Mutating a minibinder against a polymerase/histidinol phosphatase N-terminal domain protein

The target is a polymerase/histidinol phosphatase N-terminal domain-containing protein from Enterobacteriaceae.

Target sequence: MHKITEESAMYPVDLHMHTVASTHAYSNLHDYIAAAKQKGVRLLAITDHGPDMADAPHHWHFINMRIWPRVVDGVGILRGIEANIKNREGEIDCTGPMLDTLDLIVAGFHEPVFAPQDKDANTEAMIATMASGTVHIISHPGNPKRNSTH

Starting binder: MTREEAIKEMGAELLDEIDENGGDFDLKIRVSFPDPDDPPIVEIEFHVRFPRTGRSFVLRKRFREN

The predicted pose of the binder on its target:
Amino acid sequence: MHKITEESAMYPVDLHMHTVASTHAYSNLHDYIAAAKQKGVRLLAITDHGPDMADAPHHWHFINMRIWPRVVDGVGILRGIEANIKNREGEIDCTGPMLDTLDLIVAGFHEPVFAPQDKDANTEAMIATMASGTVHIISHPGNPKRNSTH
Amino acid sequence: MTREEAIKEMGAELLDEIDENGGDFDLKIRVSFPDPDDPPIVEIEFHVRFPRTGRSFVLRKRFREN
């Protein structure tokens, strides 16, 4: 009965899987399932960027995930979002019917939605987001701006 | 234990049975801060169903996150 060690080491879950733009999300699901099987991933979360990003799926994509199968070829599917943190108060672009549909709310910083400020402002936003009770996971802030060429 | 670790652990416990028996599931997560100075209380539920047999159950884990 010592499978715990193997399961801990196998990373059977992937909680950060992005799809291409909304009109193709369901048709791409089989590609993500195939990749998950290849990597030994048993549970994956589809966490596309929230709709305030210009290149993100429309909010209907997230609501429509309710018709997606939950298990395909032995891989479990969590309906998720990588929501955009919008301000220092920790508000995100995932509300209402989207929240009712999704399993997993991940939130992160993305420059087009919330321009980088100083570290105190970003920390305040992160703390407020975690305290909201709405967000389940904070992803690492996106960093397209200040590549660490600094 | 973090909520991410709990989800991974609970999923690892369930998915073989779900796969082998044609099961389905929903995930529910609830985070609360009964005392703002303390770490939150996290409750995670996998609601599992097997249409072929009509069996269902909930795997639940509730903990103070650390």

All structures and binding effects described here are computational predictions, not measurements.

1. Carrying D19→M, the binder is predicted to attach to the target about as firmly as before. In the binder's first helix, aspartate lies against target G74 and hydrogen-bonds to its backbone. Methionine gives up that bond but spreads across target V71, G74 and V75. Nonpolar contact apparently offsets the lost polar one, and the starting design remains the incumbent.

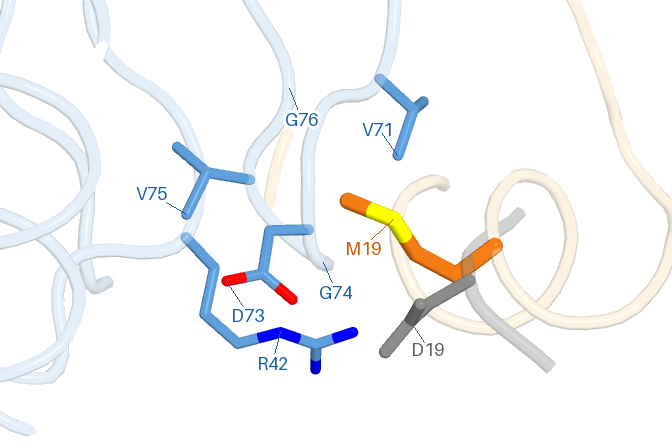
D19→M near target V71, G74 and V75, with the old side chain in gray, the new one in orange and target residues in blue. Here and below, any dashes link polar atoms that lie close in one sampled model; only those that persist from model to model count as bonds in the text.

2. Per the model, R3→H probably leaves recognition of the target intact. Near the start of the first helix, arginine hydrogen-bonds to the backbone of target H136. Histidine can also donate hydrogen bonds, and it preserves this one while resting against target I137. The extra contact brings no evident benefit, so the mutation is not kept.

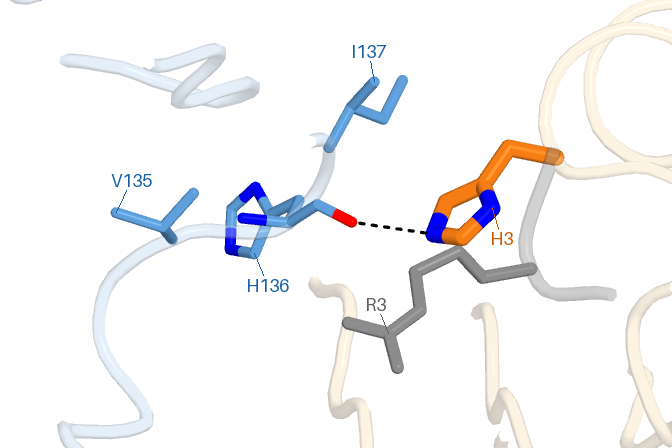
R3→H beside target V135, H136 and I137.

3. It seems from the prediction that the R3→M, K8→A mutant binds much more strongly than the incumbent. Methionine replaces the hydrogen bond to target H136 with packing against H136 and I137, while alanine, in the same helix, gives up lysine's contact with target V13. Binder I29, in the first strand, gains a backbone hydrogen bond to target H136. Shedding long, charged side chains may let the binder settle better, although neither mutation can be credited individually. This mutant becomes the incumbent.

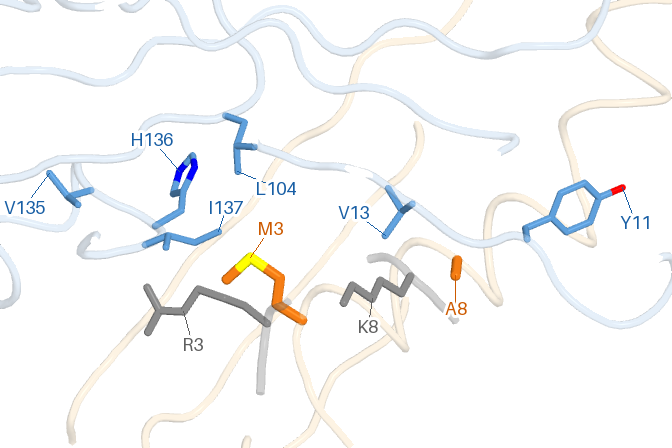
R3→M and K8→A with target V13, H136 and I137.

4. A8→G with E13→L: essentially no change in predicted binding. Alanine has no persistent target contact here, and glycine only grazes target P12 and V13. Position 13, also in the first helix, makes no lasting contact as either glutamate or leucine. The interface is scarcely altered, and the incumbent stands.

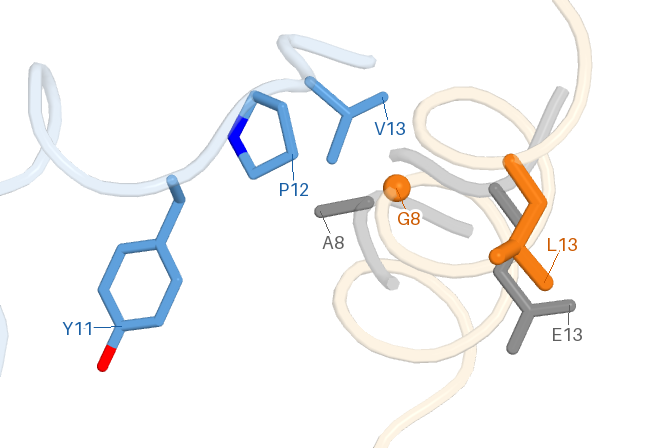
A8→G and E13→L with target Y11, P12 and V13.

5. With G23→E, the binder's modelled hold on the target tightens. Glycine, in the loop after the first helix, has no steady partner, whereas glutamate lies against target V71. The binder also shifts: its E4 leaves target L15 to hydrogen-bond with target H16, its I7 reaches target L104, and its M3 loses packing against target H136 and I137. The benefit could come from the new contact, a less flexible loop or the repositioning. G23→E is carried forward.

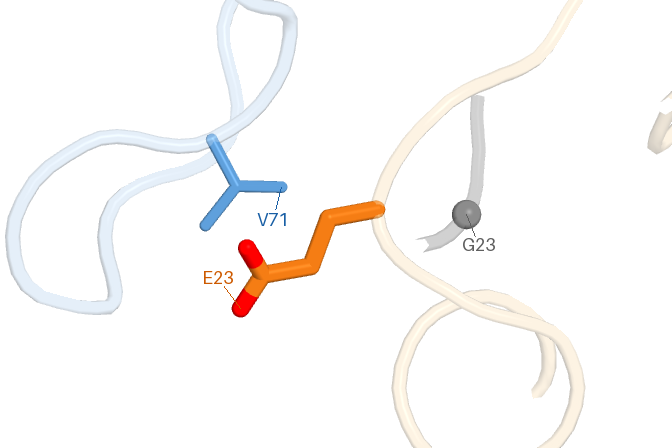
G23→E beside target V71.

6. Carrying M3→R and E4→Y, the binder is expected to attach more firmly. Methionine by now only brushes target H136, but the restored arginine hydrogen-bonds to the backbone of target M130, V135 and H136, a role suited to its branched, donor-rich tip. Tyrosine trades glutamate's bond to target H16 for packing against target T5 and L15 and a hydrogen bond to the latter's backbone. Binder F33 moves from target M130 to A131. Either mutation or both may be responsible, and the pair joins the incumbent.

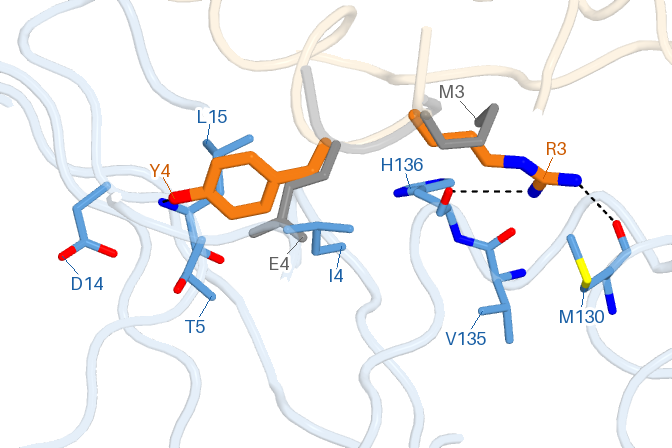
M3→R and E4→Y with target T5, L15, M130, V135 and H136.

7. Per the model, K28→A with E65→S probably makes little difference to recognition. Binder K28, in the first strand, just skims target L99, and binder E65, in the tail, just skims target M130. The shorter replacements lose these marginal contacts, and the hydrogen bond from binder E9 to target Y11 also disappears. These losses appear tolerable, and the incumbent is unchanged.

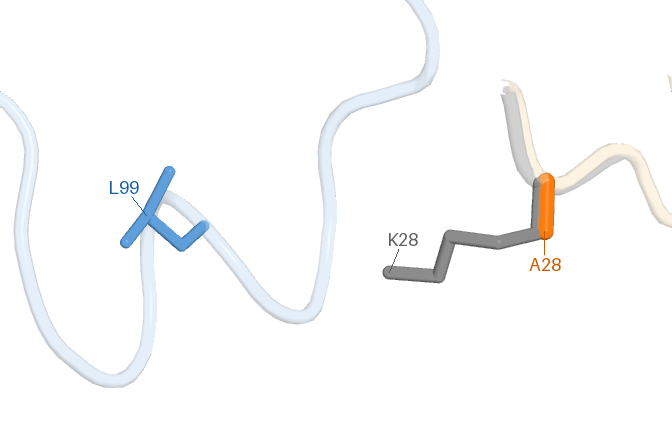
K28→A near target L99.

8. The Y4→Q, E23→G mutant seems, as modelled, to bind far less strongly than the incumbent. Glutamine meets target I137 in place of T5 and L15, and glycine surrenders target V71. As the binder shifts, its R3 loses the bonds to target M130 and V135, and its I7 leaves target L104. A new salt bridge from binder D16 to target R42 evidently does not compensate. The result agrees with the earlier advantage of glutamate over glycine at 23, though glutamine may contribute. Both mutations are discarded.

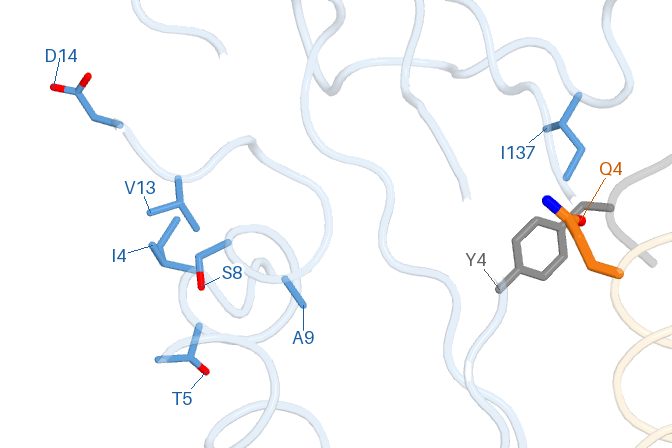
Y4→Q with target T5, V13 and I137.

9. E9→L with I29→E: a much worse binder by prediction. Leucine, in the first helix, still touches target Y11 but cannot hydrogen-bond to it. In the strand, isoleucine packs against target L104 and H136 and bonds to H136 through its backbone; glutamate retains contact and a hydrogen bond with H136 but loses L104. The binder shifts, and its I7 also leaves that leucine. A charge beside a hydrophobic patch is a plausible cause, though not an isolated one. Neither mutation is kept.

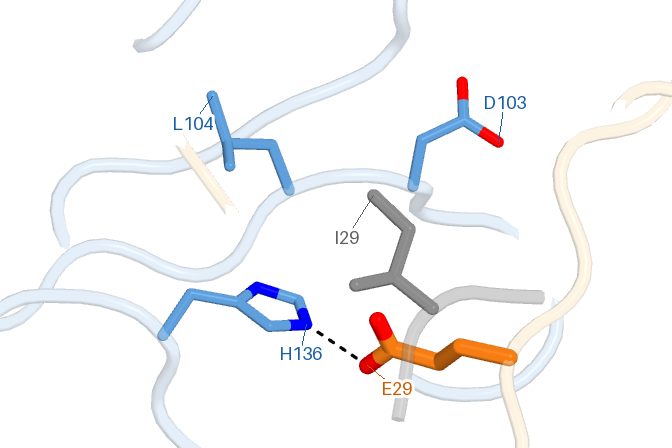
I29→E with target D103, L104 and H136.

10. With L14→Y and E23→Y, the computed hold loosens greatly. Helix position 14 stays at the fringe, grazing target L78 before and target L43 and L78 after. Tyrosine 23 abandons target V71 to lie against target R70 and bond to its backbone. In the shifted complex, binder F25 loses its own backbone bond to R70, and binder D19 loses its salt bridge with target R42. The new ring may be displacing a more useful arrangement of the loop. The incumbent stays.

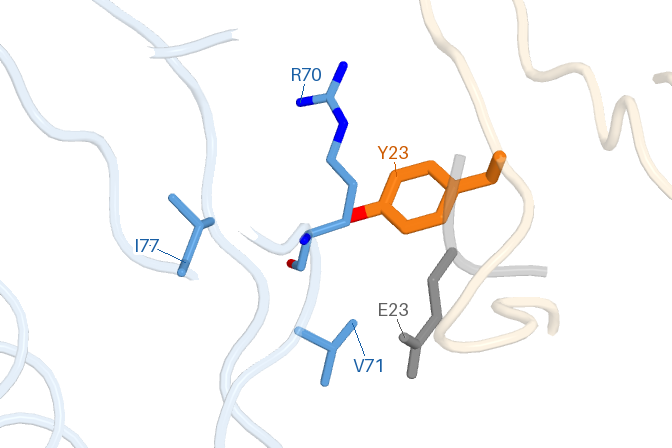
E23→Y with target R70, V71 and I77, the old binder being superimposed on the new pose.

11. Carrying A8→K and F25→Q, the binder is predicted to attach less firmly. Alanine touches target V13 in the incumbent; lysine reaches target L15 as well, while binder Y4 loses its bond to that residue's backbone. In the loop, glutamine keeps phenylalanine's packing and backbone bond with target R70 but misses target L78. Crowding by lysine and the loss of a nonpolar ring are both reasonable explanations, and the pair is dropped.

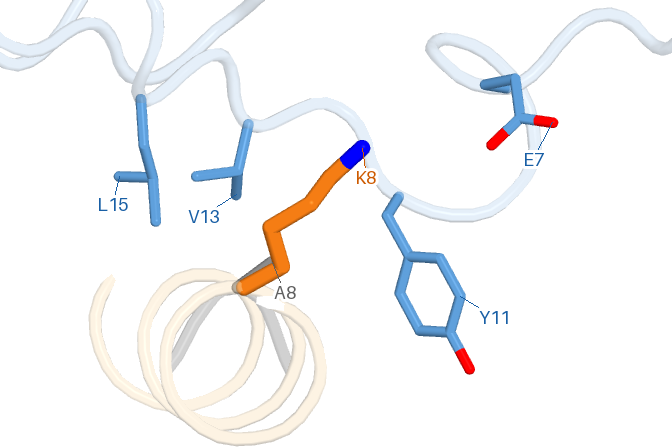
A8→K with target Y11, V13 and L15.

12. Per the model, L27→W probably impairs recognition severely. Leucine, in the first strand, rests against target D103. Tryptophan keeps that contact, adds a hydrogen bond to it and also reaches target L78. These contacts do not explain the loss; perhaps the bulky ring strains the fit or the binder's own fold. Since this mutation is made alone, the preference for leucine is clear, and L27 is retained.

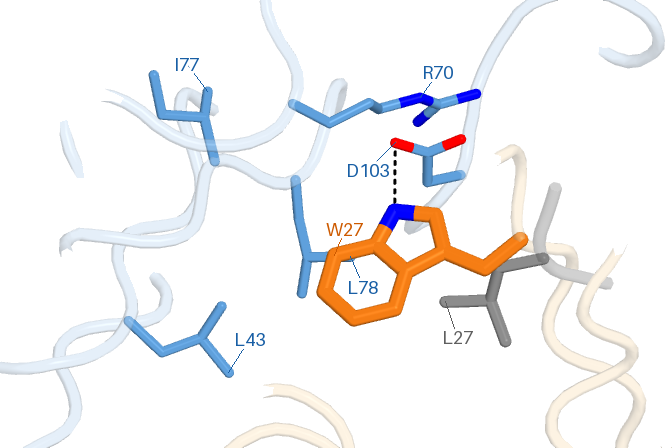
L27→W with target L78 and D103.

13. It seems that the Y4→R mutant binds, in the model, about as strongly as the incumbent. Arginine gives up tyrosine's contacts with target T5 and L15, instead lying against target E7 and I137 and forming a salt bridge with that glutamate. The two arrangements appear comparable, so an aromatic ring is not essential here. The incumbent keeps Y4.

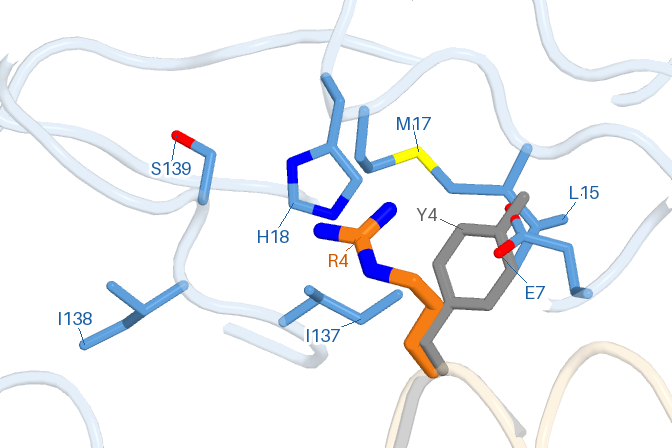
Y4→R with target E7, L15 and I137.

14. E9→D with F25→W: predicted binding is far weaker. Aspartate, one carbon shorter than glutamate, no longer engages target Y11. Tryptophan preserves the interactions with target R70 but meets target G76 in place of L78. The binder shifts, its R3 losing the bonds to target M130 and V135, and its E20 hydrogen-bonds to the backbone of target D73 at the price of bringing like charges together. Chemically conservative mutations can thus still disturb the fit, and both are set aside.

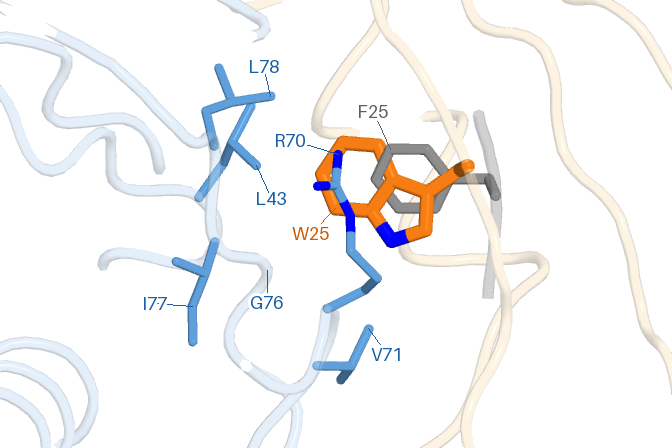
F25→W with target R70, G76 and L78.

15. With E65→R, the expected hold is about the same. Glutamate in the tail hardly reaches target M130, and arginine finds no steady partner. Elsewhere, binder D24 gains a salt bridge with target R70, while binder D19 loses one with target R42, and binder E23 and F25 slip from target V71 and L78. These exchanges apparently balance, and the charge reversal is not adopted.

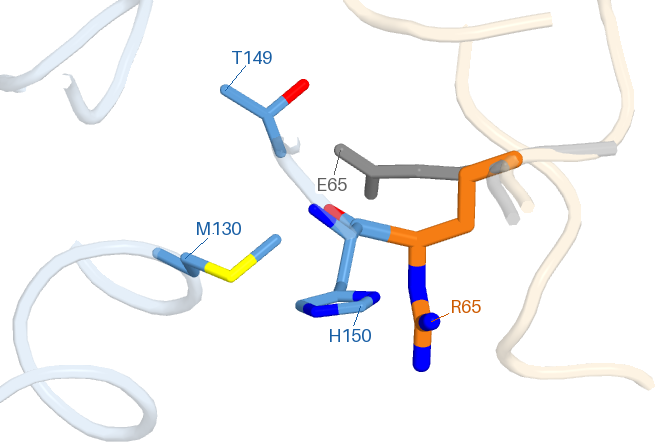
E65→R with target M130, T149 and H150.

16. Carrying I7→V and L14→P, the binder should attach much less firmly, according to the prediction. Isoleucine nestles among target L15, L104 and I137, whereas the smaller valine holds none of them. Proline loses leucine's faint contact with target L78 and, lacking a backbone NH, tends to break helices. The binder adopts a different pose altogether. Lost hydrophobic packing, a distorted helix or both could be the cause, and the incumbent is retained.

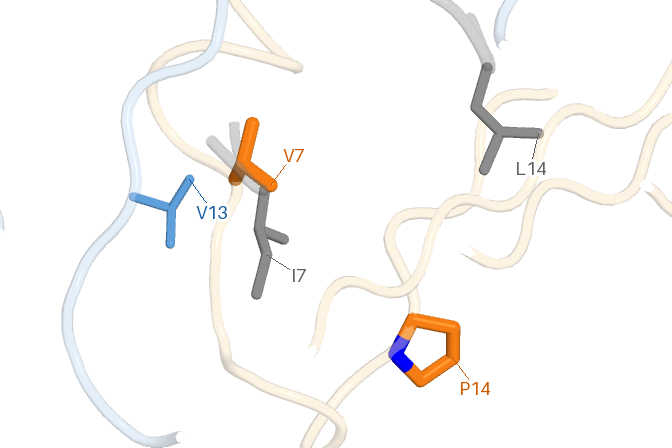
I7→V and L14→P with target V13, the old binder being overlaid on the new pose.

17. Per the model, E9→F with E23→M probably damages recognition greatly. Phenylalanine loses glutamate's packing and hydrogen bond with target Y11, and methionine only brushes target R70 and V71. The binder shifts, sacrificing bonds from its R3 to target M130 and V135 and from its Y4 to target L15. New salt bridges from binder D24 and D26 to target R70 do not rescue it. Greater hydrophobicity apparently helps little when side chains miss their partners, and neither mutation is kept.

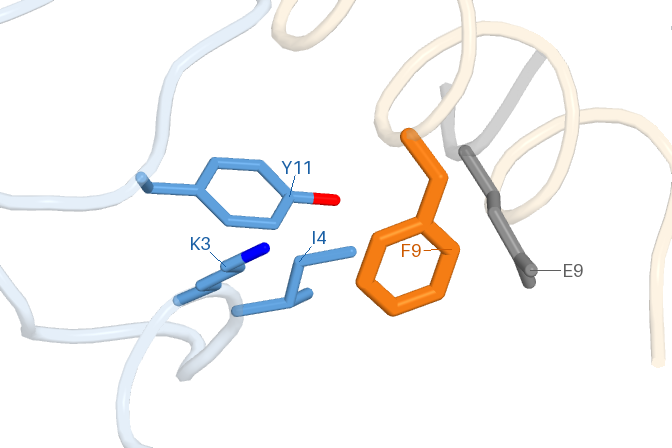
E9→F with target K3, I4 and Y11.

18. The D26→A mutant seems to match the incumbent in computed binding strength. At this first-strand position, aspartate and alanine alike only graze target R70. Although D26 forms a salt bridge with that arginine in the starting design, its charge now appears dispensable. The incumbent is unchanged.

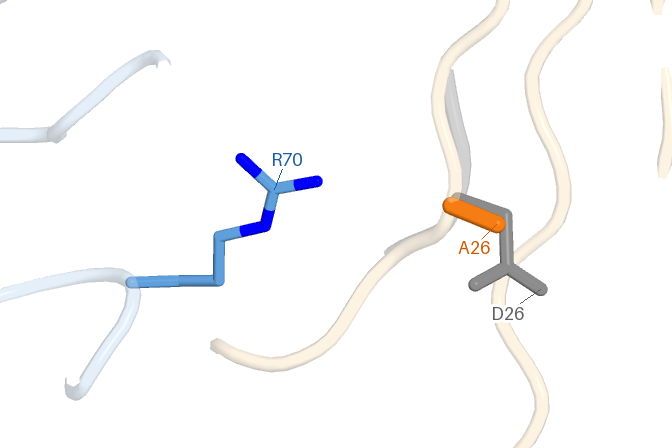
D26→A beside target R70.

19. R3→L with A8→G: a worse binder in the prediction. Leucine touches target I137 but cannot replace arginine's bonds to the backbone of target M130, V135 and H136. Glycine reduces alanine's contact with target V13 to a graze and makes the helix more flexible. The binder shifts, pulling its I7 off target L104 and I137. Glycine is tolerated in mutant 4, which casts suspicion on leucine, but the background differs. Both mutations are dropped.

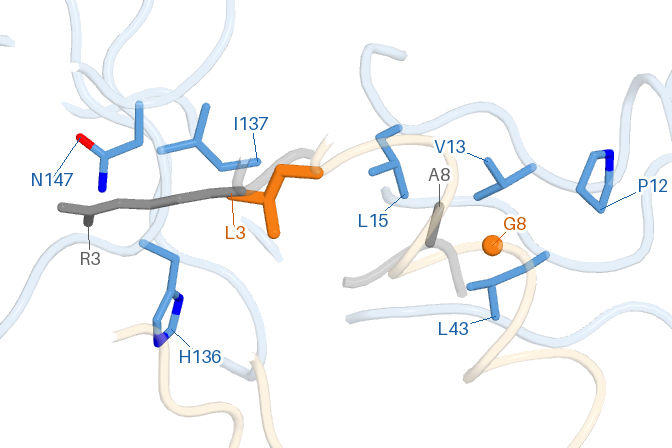
R3→L and A8→G with target V13, H136 and I137.

The best design overall is mutant 6, which carries E4→Y, K8→A and G23→E, with R3 restored. Its interface is modelled with confidence, and it is predicted to bind far better than the starting design.

Final binder: MTRYEAIAEMGAELLDEIDENGEDFDLKIRVSFPDPDDPPIVEIEFHVRFPRTGRSFVLRKRFREN

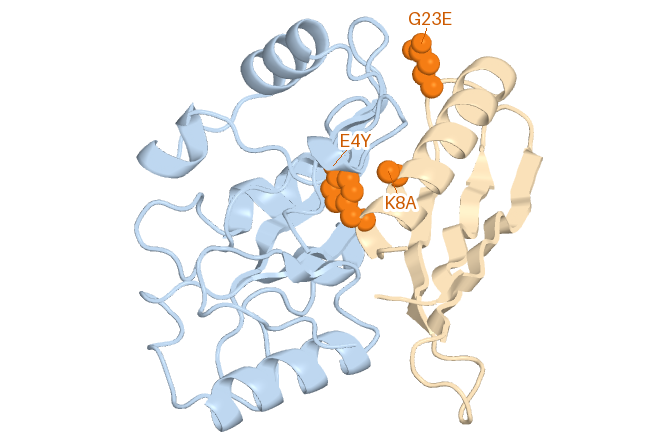
The final complex, with the target in pale blue, the binder in pale orange and side chains that differ from the start as orange spheres.

The predictions favor a binder whose first helix pairs backbone hydrogen bonding with hydrophobic packing. Arginine at 3 engages the backbone of target M130, V135 and H136, although methionine also features in a large gain. Isoleucine at 7 sits among target L15, L104 and I137. Position 4 accepts tyrosine or arginine, and the better designs have alanine rather than lysine at 8, beside target V13. Glutamate at 9 meets target Y11; its replacements all fare badly, but always alongside another mutation. Binder L15 and D19 flank target R42.

In the loop and strand, the predictions favor glutamate at 23 against target V71, phenylalanine at 25 against target R70 and L78, leucine at 27 against target D103, and isoleucine at 29 against target L104 and H136. Binder positions 13, 26, 28 and 65 appear permissive. The clearest things to avoid are tryptophan at 27 and glycine at 23. Paired mutations also caution against a charge at 29, replacement of F25, a smaller residue at 7 and proline within the helix. Additional contacts alone do not ensure better predicted binding, especially when they come at the expense of existing ones.